# Side chains at the interface of a minibinder and a GIY-YIG nuclease

The target was a GIY-YIG nuclease family protein from Algoriphagus.

Target sequence: MTALFFVYILYSGSKDRYYIGQTENLEERLFQQNSGYFKKSHTHGIKDWKVVHKISSLSRKQAVNIELHIKRARKRKYLEDHQKYPEISQKLVEYYSDSTQ

Starting binder sequence: MSKHQKRQIKVAERILDLLDQIEAKIEEVDDEHYDLIDDAKYYATKLDMSEKRYEAAIDYLDGIANAESDDDALMHKKKLQKLIKEELAKIKAQ

Predicted starting complex, target first:
């Protein structure tokens, strides 16, 4: 099983908005988000995205599950807590382990 | 038919229903449109398919969410629809 994926949390200071995604190539994805490459994307029109948190070394399935978990929380405090407390991300990685699902 | 097989059929059928709803809202960029795509991703993680086909399914869903145009989004939707119909046929043939 390949563990090359990231879940990432972006923040835009200009719009005070968060965005959550998953990717195999974080640098390329950040550039694409900031360049307006994805015209129909939820991030469209914002060009000052910064990565404020990442969870690395995930399988594609783990990354998708963790992305969806974080999105469904719909709480800014939860996103801030991920940034401050690494155990929150570690708990999600363990919960969505392919060996336990 | 086994209980697992019945569950897998329902998962595949749910994805197909979500794709119909995504197509109906293809011109929109509101929260519901992206919620439908996220729901389809969730059910794709529950469907038994090869790693290669799972990767393709997620790529098509990402292609809908980050499409260049409505026509591009519809192209990705049609590709995913075909993939899921093929998986559904495989499940029913077990």
């Amino acid at each position: 099983m390949t563990a090359l994926f990231f879940v990432y949390i972006l923040y835009s200071g200009s719009k005070d908005r968060y965005y959550i995604g998953q990717t195999e190539n974080l640098e390329e994805r950040l550039f694409q988000q900031n360049s307006g490459y994805f015209k129909k994307s939820h991030t469209h029109g914002i060009k000052d995205w910064k990565v404020v948190h990442k969870i690395s070394s995930l399988s594609r399935k783990q990354a998708v599950n963790i992305e969806l978990h974080i999105k469904r929380a719909r709480k800014r405090k939860y996103l801030e807590d991920h940034q401050k407390y690494p155990e929150i991300s570690q708990k999600l990685v363990e919960y969505y382990s392919d060996s336990t699902q | 038919m086994s209980k697992h097989q019945k569950r897998q059929i329902k998962v595949a059928e749910r994805i197909l229903d979500l794709l119909d709803q995504i197509e109906a809202k293809i011109e929109e960029v509101d929260d519901e449109h992206y919620d439908l795509i996220d729901d389809a991703k969730y059910y794709a993680t529950k469907l038994d398919m090869s790693e290669k086909r799972y990767e393709a399914a997620i790529d098509y869903l990402d292609g809908i969410a980050n499409a260049e145009s409505d026509d591009d989004a519809l192209m990705h939707k049609k590709k995913l629809q075909k993939l899921i119909k093929e998986e559904l046929a495989k499940i029913k043939a077990q």

All structures and effects described here were computed, and none was confirmed by experiment.

## Helix 2, helix 3 and the loop that follows

Once the binder's Tyr42 was mutated to Ser, the predicted interaction strengthened. On helix 2, the tyrosine had only grazed the target's Leu68, and the serine made similarly faint contact with Leu68 and Arg72. The large ring seemed dispensable, although these contacts did not explain the gain. This variant became the parent, the best design so far and the basis for the next mutation.

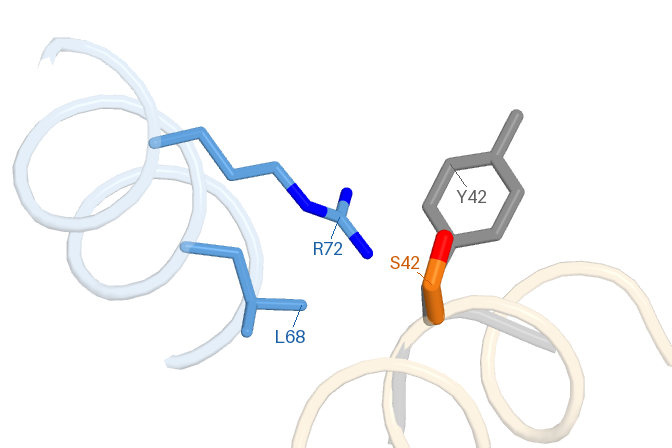
Tyr42 to Ser, with the old side chain in gray, the new one in orange, and the target's Leu68 and Arg72 in blue. The close-ups each come from a single predicted structure, whose polar contacts are dashed; the text goes by what most predictions agree on, which may be fewer bonds.

For Ala67 to Thr, the verdict was likely much worse binding. In the loop after helix 3, alanine had rested against the target's Lys40 and shared a backbone hydrogen bond with it. The threonine variant could not be placed reliably on the target, so no particular contact could be blamed. The parent kept Ala67.

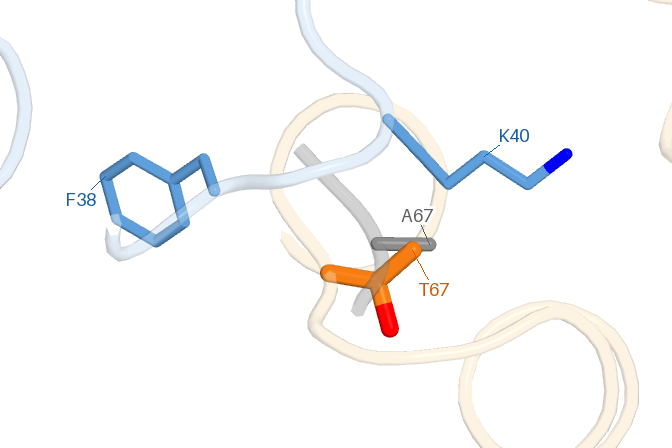
Ala67 to Thr, with the target's Phe38 and Lys40.

Given Glu55 to Ser, binding was expected to improve. In the parent, this helix 3 glutamate lay against the target's Arg60, whereas serine hydrogen-bonded to that arginine through both backbone and side chain. A short polar group may have fitted here better than a long charged one. The binder also gained packing against the target's Lys40, Ser41 and Lys71, and Ser55 was carried forward alongside Ser42.

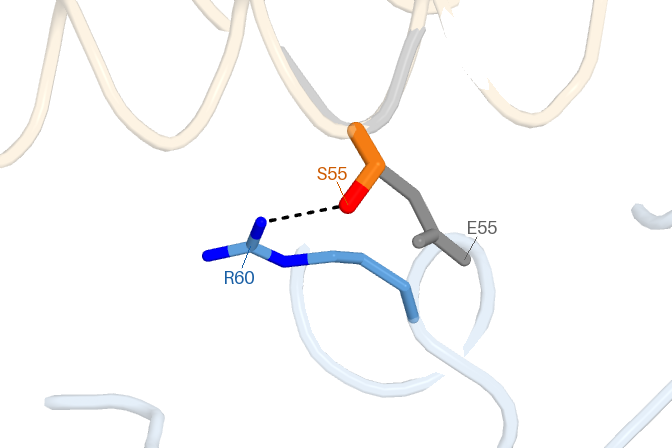
Glu55 to Ser, with the target's Arg60.

The binder carrying Ser42 back to Tyr roughly matched the parent in predicted binding. Serine, which by now hydrogen-bonded to the target's Arg72, gave way to a ring that only brushed Leu68 and Arg72. Its earlier advantage did not recur with Ser55 present, suggesting that the preference depended on context. Ser42 stayed.

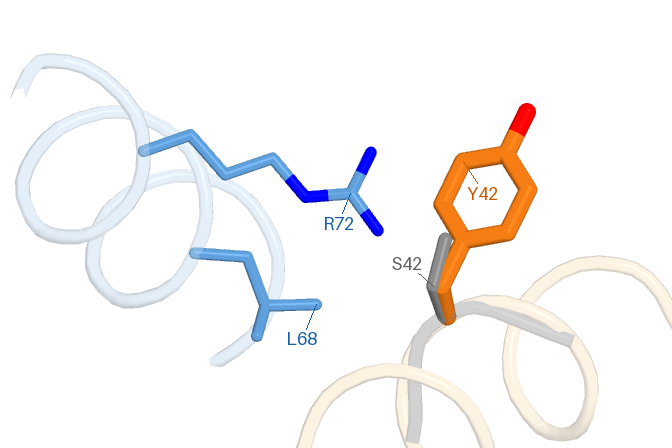
Ser42 to Tyr, with the target's Leu68 and Arg72.

## The aromatic side chain on helix 3

With Tyr54 changed to Asn, the modelled interaction weakened sharply. The tyrosine had lain against the target's Arg60 and Lys61, while asparagine scarcely reached Lys61. Arginine and lysine carry their charges on long hydrocarbon stems, which a broad ring can cover and a small amide probably could not. The mutation was dropped.

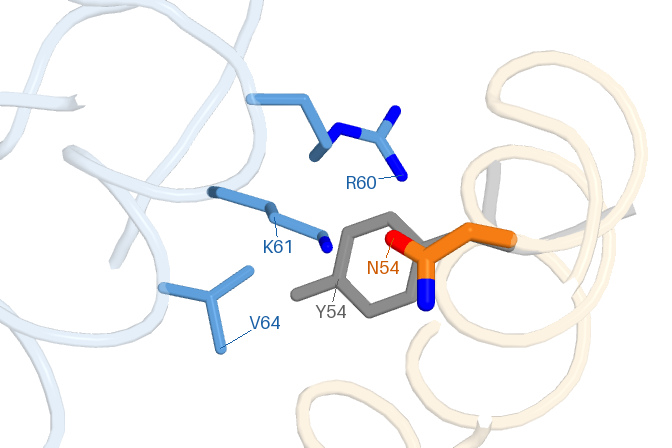
Tyr54 to Asn, with the target's Arg60, Lys61 and Val64.

The forecast for Tyr54 to Ser was far poorer binding. Serine made no lasting contact with the target, and the binder's Glu51 also lost its packing against the target's Met1. Since both small polar replacements fared badly, the size and flat surface of tyrosine seemed more important than its ability to hydrogen-bond. Tyr54 was retained.

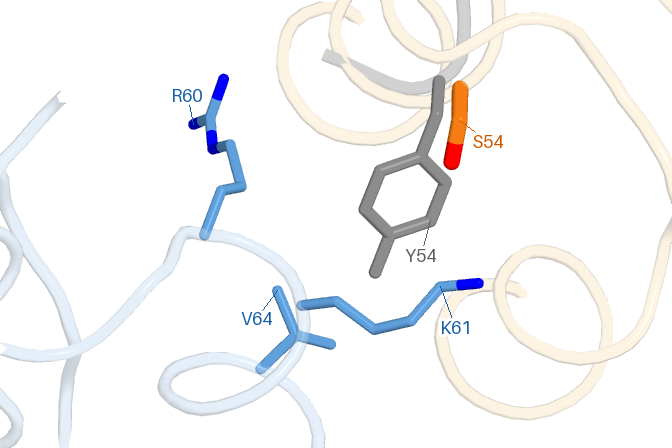
Tyr54 to Ser, with the target's Arg60, Lys61 and Val64.

## Aspartates facing the target's Lys40 and His42

After mutation of Asp70 to Gln, the expected binding diminished. This helix 4 aspartate had formed a salt bridge with the target's Lys40, which neutral glutamine hardly touched. The binder's Val29 and Ala67 also stopped packing against Lys40, and its Asp31 lost a hydrogen bond to the target's His42. The charge pair may have held the lysine where other residues could meet it. Asp70 stayed.

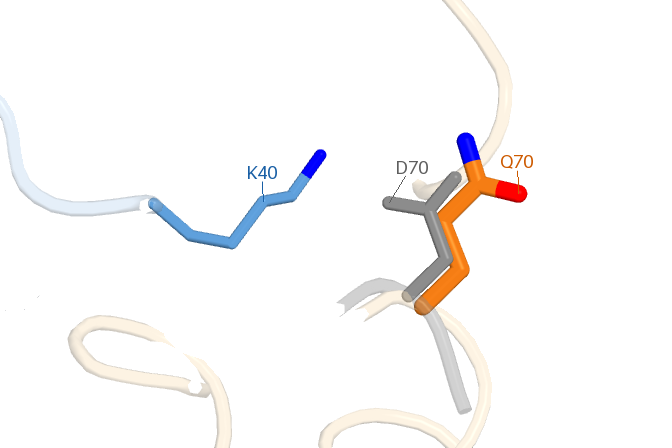
Asp70 to Gln, with the target's Lys40.

A variant bearing Asp31 to Ser fell short of the parent in predicted binding. The helix 2 aspartate had hydrogen-bonded to the target's His42, but serine made only glancing contact, perhaps for lack of reach or charge. Contacts from the binder's Val29 to the target's Lys40 and from its Ser42 to the target's Arg72 disappeared too. The parent was unchanged.

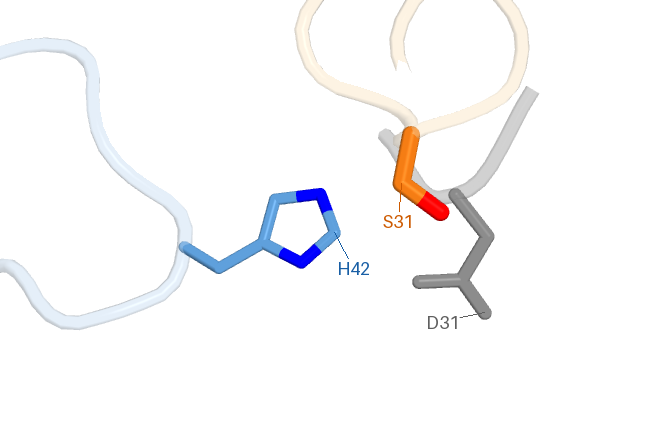
Asp31 to Ser, with the target's His42.

## Helix 3 around the target's Arg60

When Ser55 to Arg was introduced, the computed interaction became much weaker. The new arginine reached the target's Phe5 and formed a salt bridge with its Glu24, but it gave up serine's hydrogen bonds to Arg60 and brought a positive charge close to that residue. Repulsion and lost bonds plausibly outweighed the new contacts, and Ser55 remained.

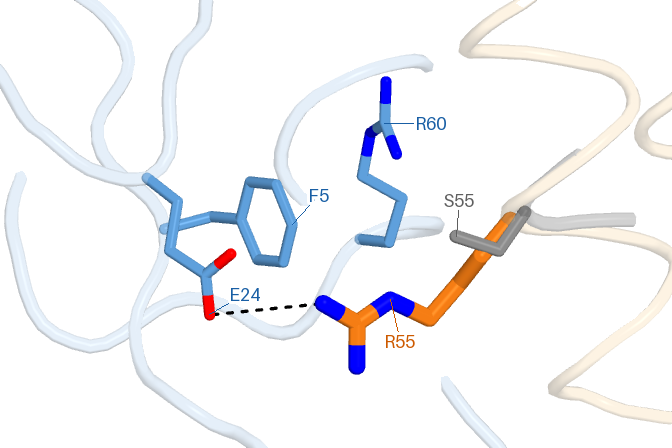
Ser55 to Arg, with the target's Phe5, Glu24 and Arg60.

For Ile58 to Leu, the prediction was much worse binding. Both isomers packed against the target's Arg60 and Val64, so the direct contacts did not explain the drop. Elsewhere, the binder lost hydrogen bonds from Ser55 to the target's Arg60 and from Asp62 to its Gln22, while gaining contacts with its Arg29, Tyr37 and Lys39. Moving the side chain's branch point may have changed how helix 3 sat. Ile58 was kept.

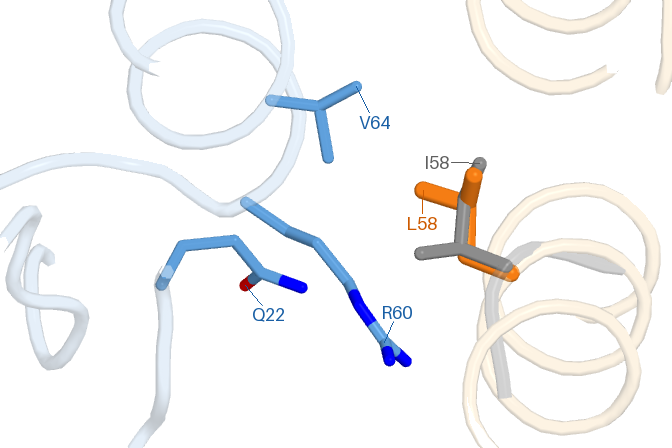
Ile58 to Leu, with the target's Gln22, Arg60 and Val64.

Given Ser55 to Tyr, binding was expected to fall steeply. The prediction offered no dependable arrangement of the complex, leaving the fate of the hydrogen bonds to the target's Arg60 unknown. Serine had now ranked above glutamate, arginine and tyrosine, consistent with a position that preferred a small side chain, and it stayed in the parent.

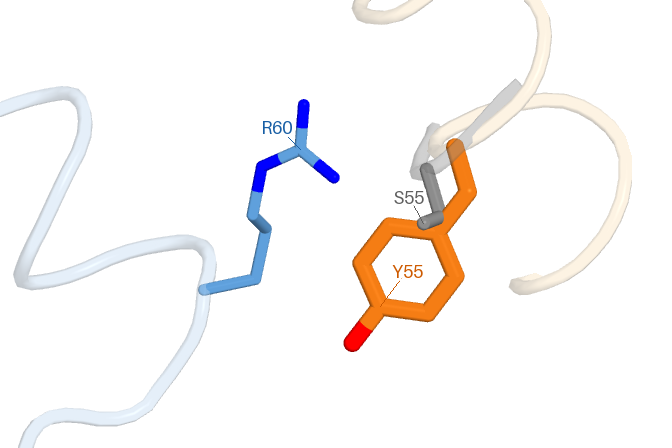
Ser55 to Tyr, with the target's Arg60.

## The charged face of helix 2

The binder with Lys41 changed to Ser trailed the parent by a wide margin in modelled binding. Lysine had made a salt bridge with the target's Glu67, despite lying near the target's like-charged Lys71. Serine hydrogen-bonded to Lys71 instead, and the binder sat differently on the target. The salt bridge may have helped set its orientation, and Lys41 was retained.

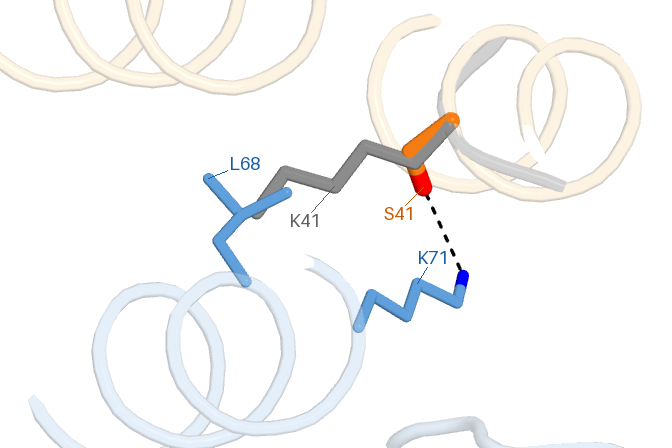
Lys41 to Ser, with the old binder laid onto the new pose beside the target's Leu68 and Lys71.

## The loop between helices 3 and 4

Once Glu68 was mutated to Ala, the predicted interaction persisted essentially unaltered. A hydrogen bond to the target's Tyr37 was replaced by light contact with Tyr37, Lys39 and Lys40, while the binder's Ala67 gained a backbone hydrogen bond with Lys39. Either the changes offset one another or the glutamate had contributed little. The mutation was not adopted.

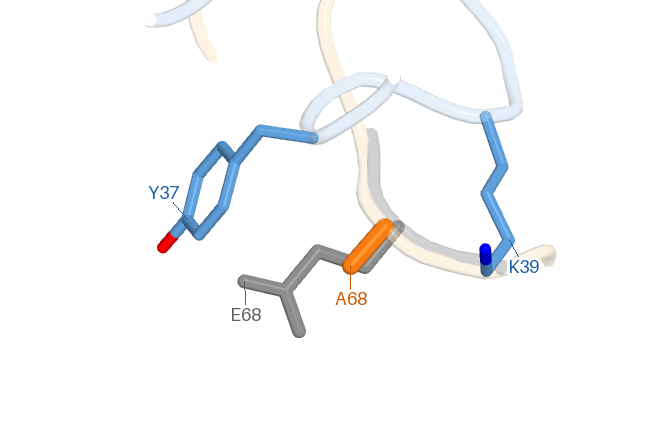
Glu68 to Ala, with the target's Tyr37 and Lys39.

Asn66 to Thr, in short, likely worsened binding. Threonine preserved the packing against the target's Phe38 but lacked asparagine's hydrogen bond to its Ser41. The binder's Tyr34, Asp38 and Glu51 lost packing contacts as well. Threonine holds its polar group closer to the backbone and perhaps could not reach as the amide had. Asn66 stayed.

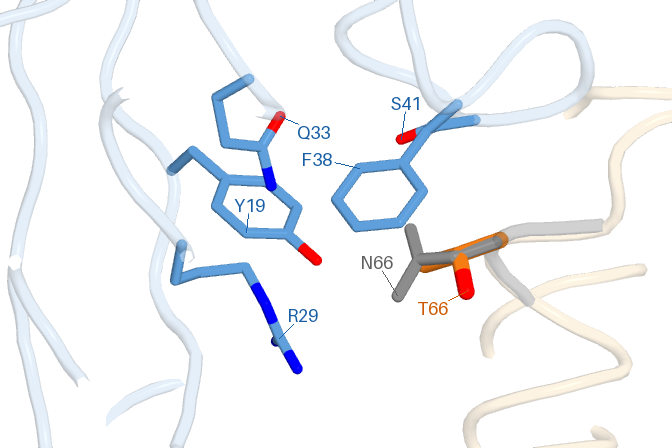
Asn66 to Thr, with target residues including Gln33, Phe38 and Ser41.

Given Ala67 to Thr on the current parent, binding was expected to improve. Threonine kept alanine's packing and backbone hydrogen bond with the target's Lys40 and added a backbone bond with Lys39. The binder's Glu27 gained a backbone hydrogen bond to Lys40, and its Tyr34 switched from the backbone of Lys40 to that of Ser41. The binder's Asp62 left the target's Gln22 and Arg60 for a salt bridge with Arg29.

Thr67 joined the parent. The same mutation had ranked far worse in the second trial, when the only difference was Glu55 in place of Ser55. Serine may have allowed a fit that suited threonine, although the uncertain earlier structure limited that inference. A rejected mutation could evidently merit another trial on a changed parent.

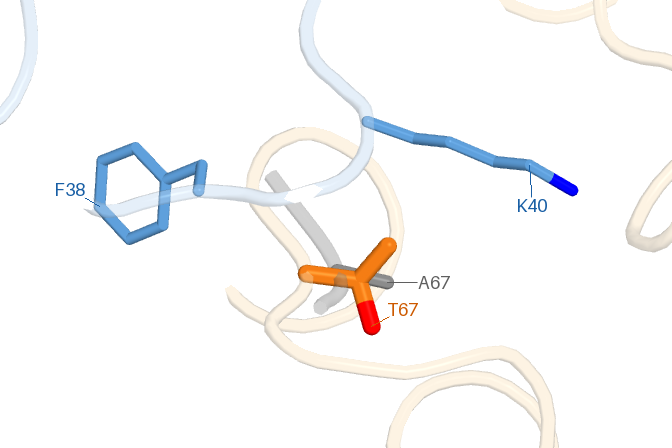
Ala67 to Thr, with the target's Phe38 and Lys40.

The variant carrying Thr67 to Asp was predicted to bind far less well than this new parent. Aspartate retained the backbone bond with the target's Lys40 but lost both the packing against it and the bond with Lys39. The binder's Asp31 also lost its hydrogen bond to the target's His42. Even beside lysines, this position seemed to need some nonpolar surface more than a negative charge. Thr67 remained.

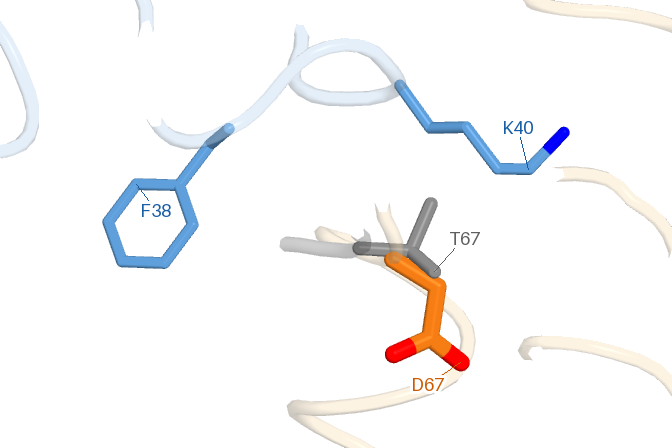
Thr67 to Asp, with the target's Phe38 and Lys40.

## Along the target's loop from Tyr37 to His42

After Tyr34 was changed to Ala, the computed interaction weakened. From helix 2, tyrosine had packed against the target's Ser41 and His42 and hydrogen-bonded to the Ser41 backbone. Alanine, with neither ring nor hydroxyl, held no consistent contact. The binder's Val29 picked up packing against both residues, apparently too little to compensate, and Tyr34 was kept.

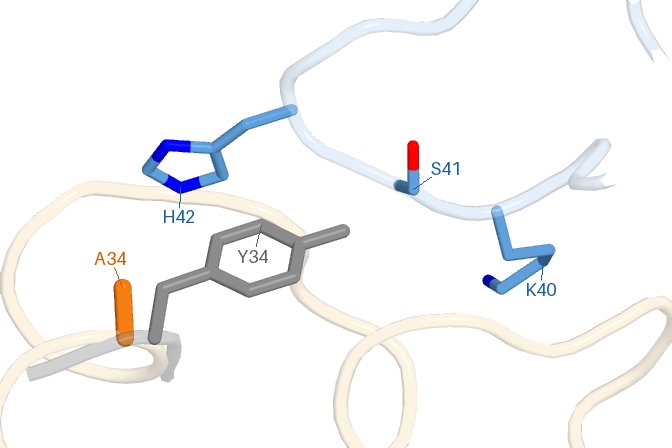
Tyr34 to Ala, with the target's Lys40, Ser41 and His42.

For Glu68 to Asn, the likely result was no real change in binding. Glutamate's packing and hydrogen bond with the target's Tyr37 were exchanged for a hydrogen bond to the backbone of its Lys39, and the binder's Thr67 stopped packing against the target's Lys40. As with alanine, position 68 appeared tolerant. The parent kept Glu68.

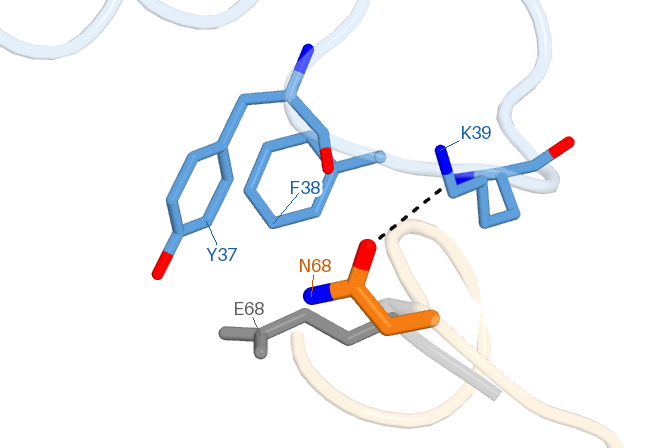
Glu68 to Asn, with the target's Tyr37, Phe38 and Lys39.

With Asn66 mutated to Leu, the expected binding was greatly diminished. In this parent, asparagine hydrogen-bonded to the target's Gln33 and lay against its Phe38. Leucine packed against Phe38 and Arg29 but offered no side-chain hydrogen bond, and the binder's Glu27, Val29 and Tyr34 lost contacts with the target's Lys40 or Ser41. Together with the threonine result, this suggested that the amide helped align the two proteins. Asn66 stayed.

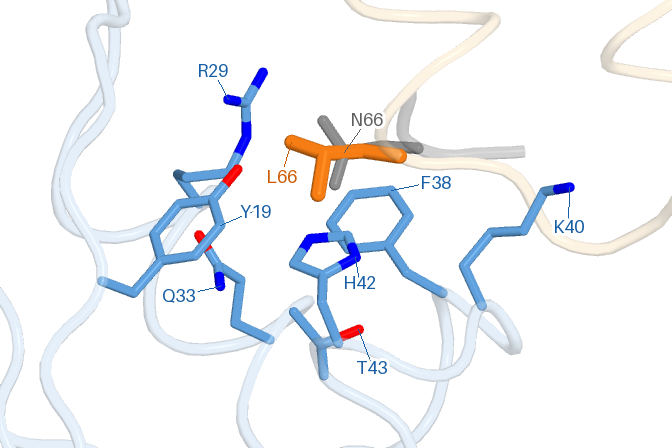
Asn66 to Leu, with target residues including Arg29, Gln33 and Phe38.

## The interface as a whole

The best design combined Tyr42 to Ser, Glu55 to Ser and Ala67 to Thr. Its predicted binding was far better than that of the start, and its interface was modelled with confidence.

Final binder sequence: MSKHQKRQIKVAERILDLLDQIEAKIEEVDDEHYDLIDDAKSYATKLDMSEKRYSAAIDYLDGIANTESDDDALMHKKKLQKLIKEELAKIKAQ

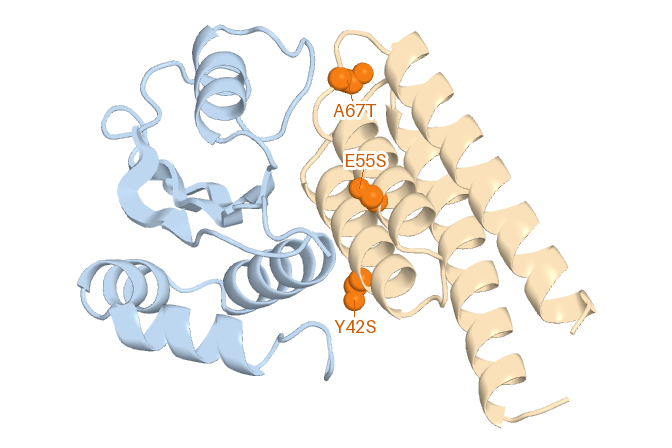
The final complex, with the target in pale blue, the binder in pale orange and the side chains that differ from the start as orange spheres.

Around the target's Arg60, Lys61 and Val64, the predictions favored a close fit from binder helix 3: an aromatic ring at 54, a small hydrogen-bonding serine at 55 and isoleucine at 58. Small polar residues at 54, bulky ones at 55 and even leucine at 58 carried large predicted penalties.

Along the target's loop from Tyr37 to His42, they favored backbone hydrogen bonds supported by packing and polar side chains. On the binder, that meant aspartates at 31 and 70, tyrosine at 34, asparagine at 66 and, with Ser55 present, threonine at 67. Opposite the target's Glu67, they preferred the positive charge of the binder's Lys41. Binder position 68 was permissive, and serine at 42 helped in only one of the backgrounds compared.

The predictions argued against removing the salt bridges at binder positions 41 and 70, trimming the side chains at 31 and 34, or replacing the amide at 66. They also discouraged adding a charge merely because an opposite one lay nearby, as with arginine at 55 or aspartate at 67, where small neutral side chains bearing a hydroxyl ranked best.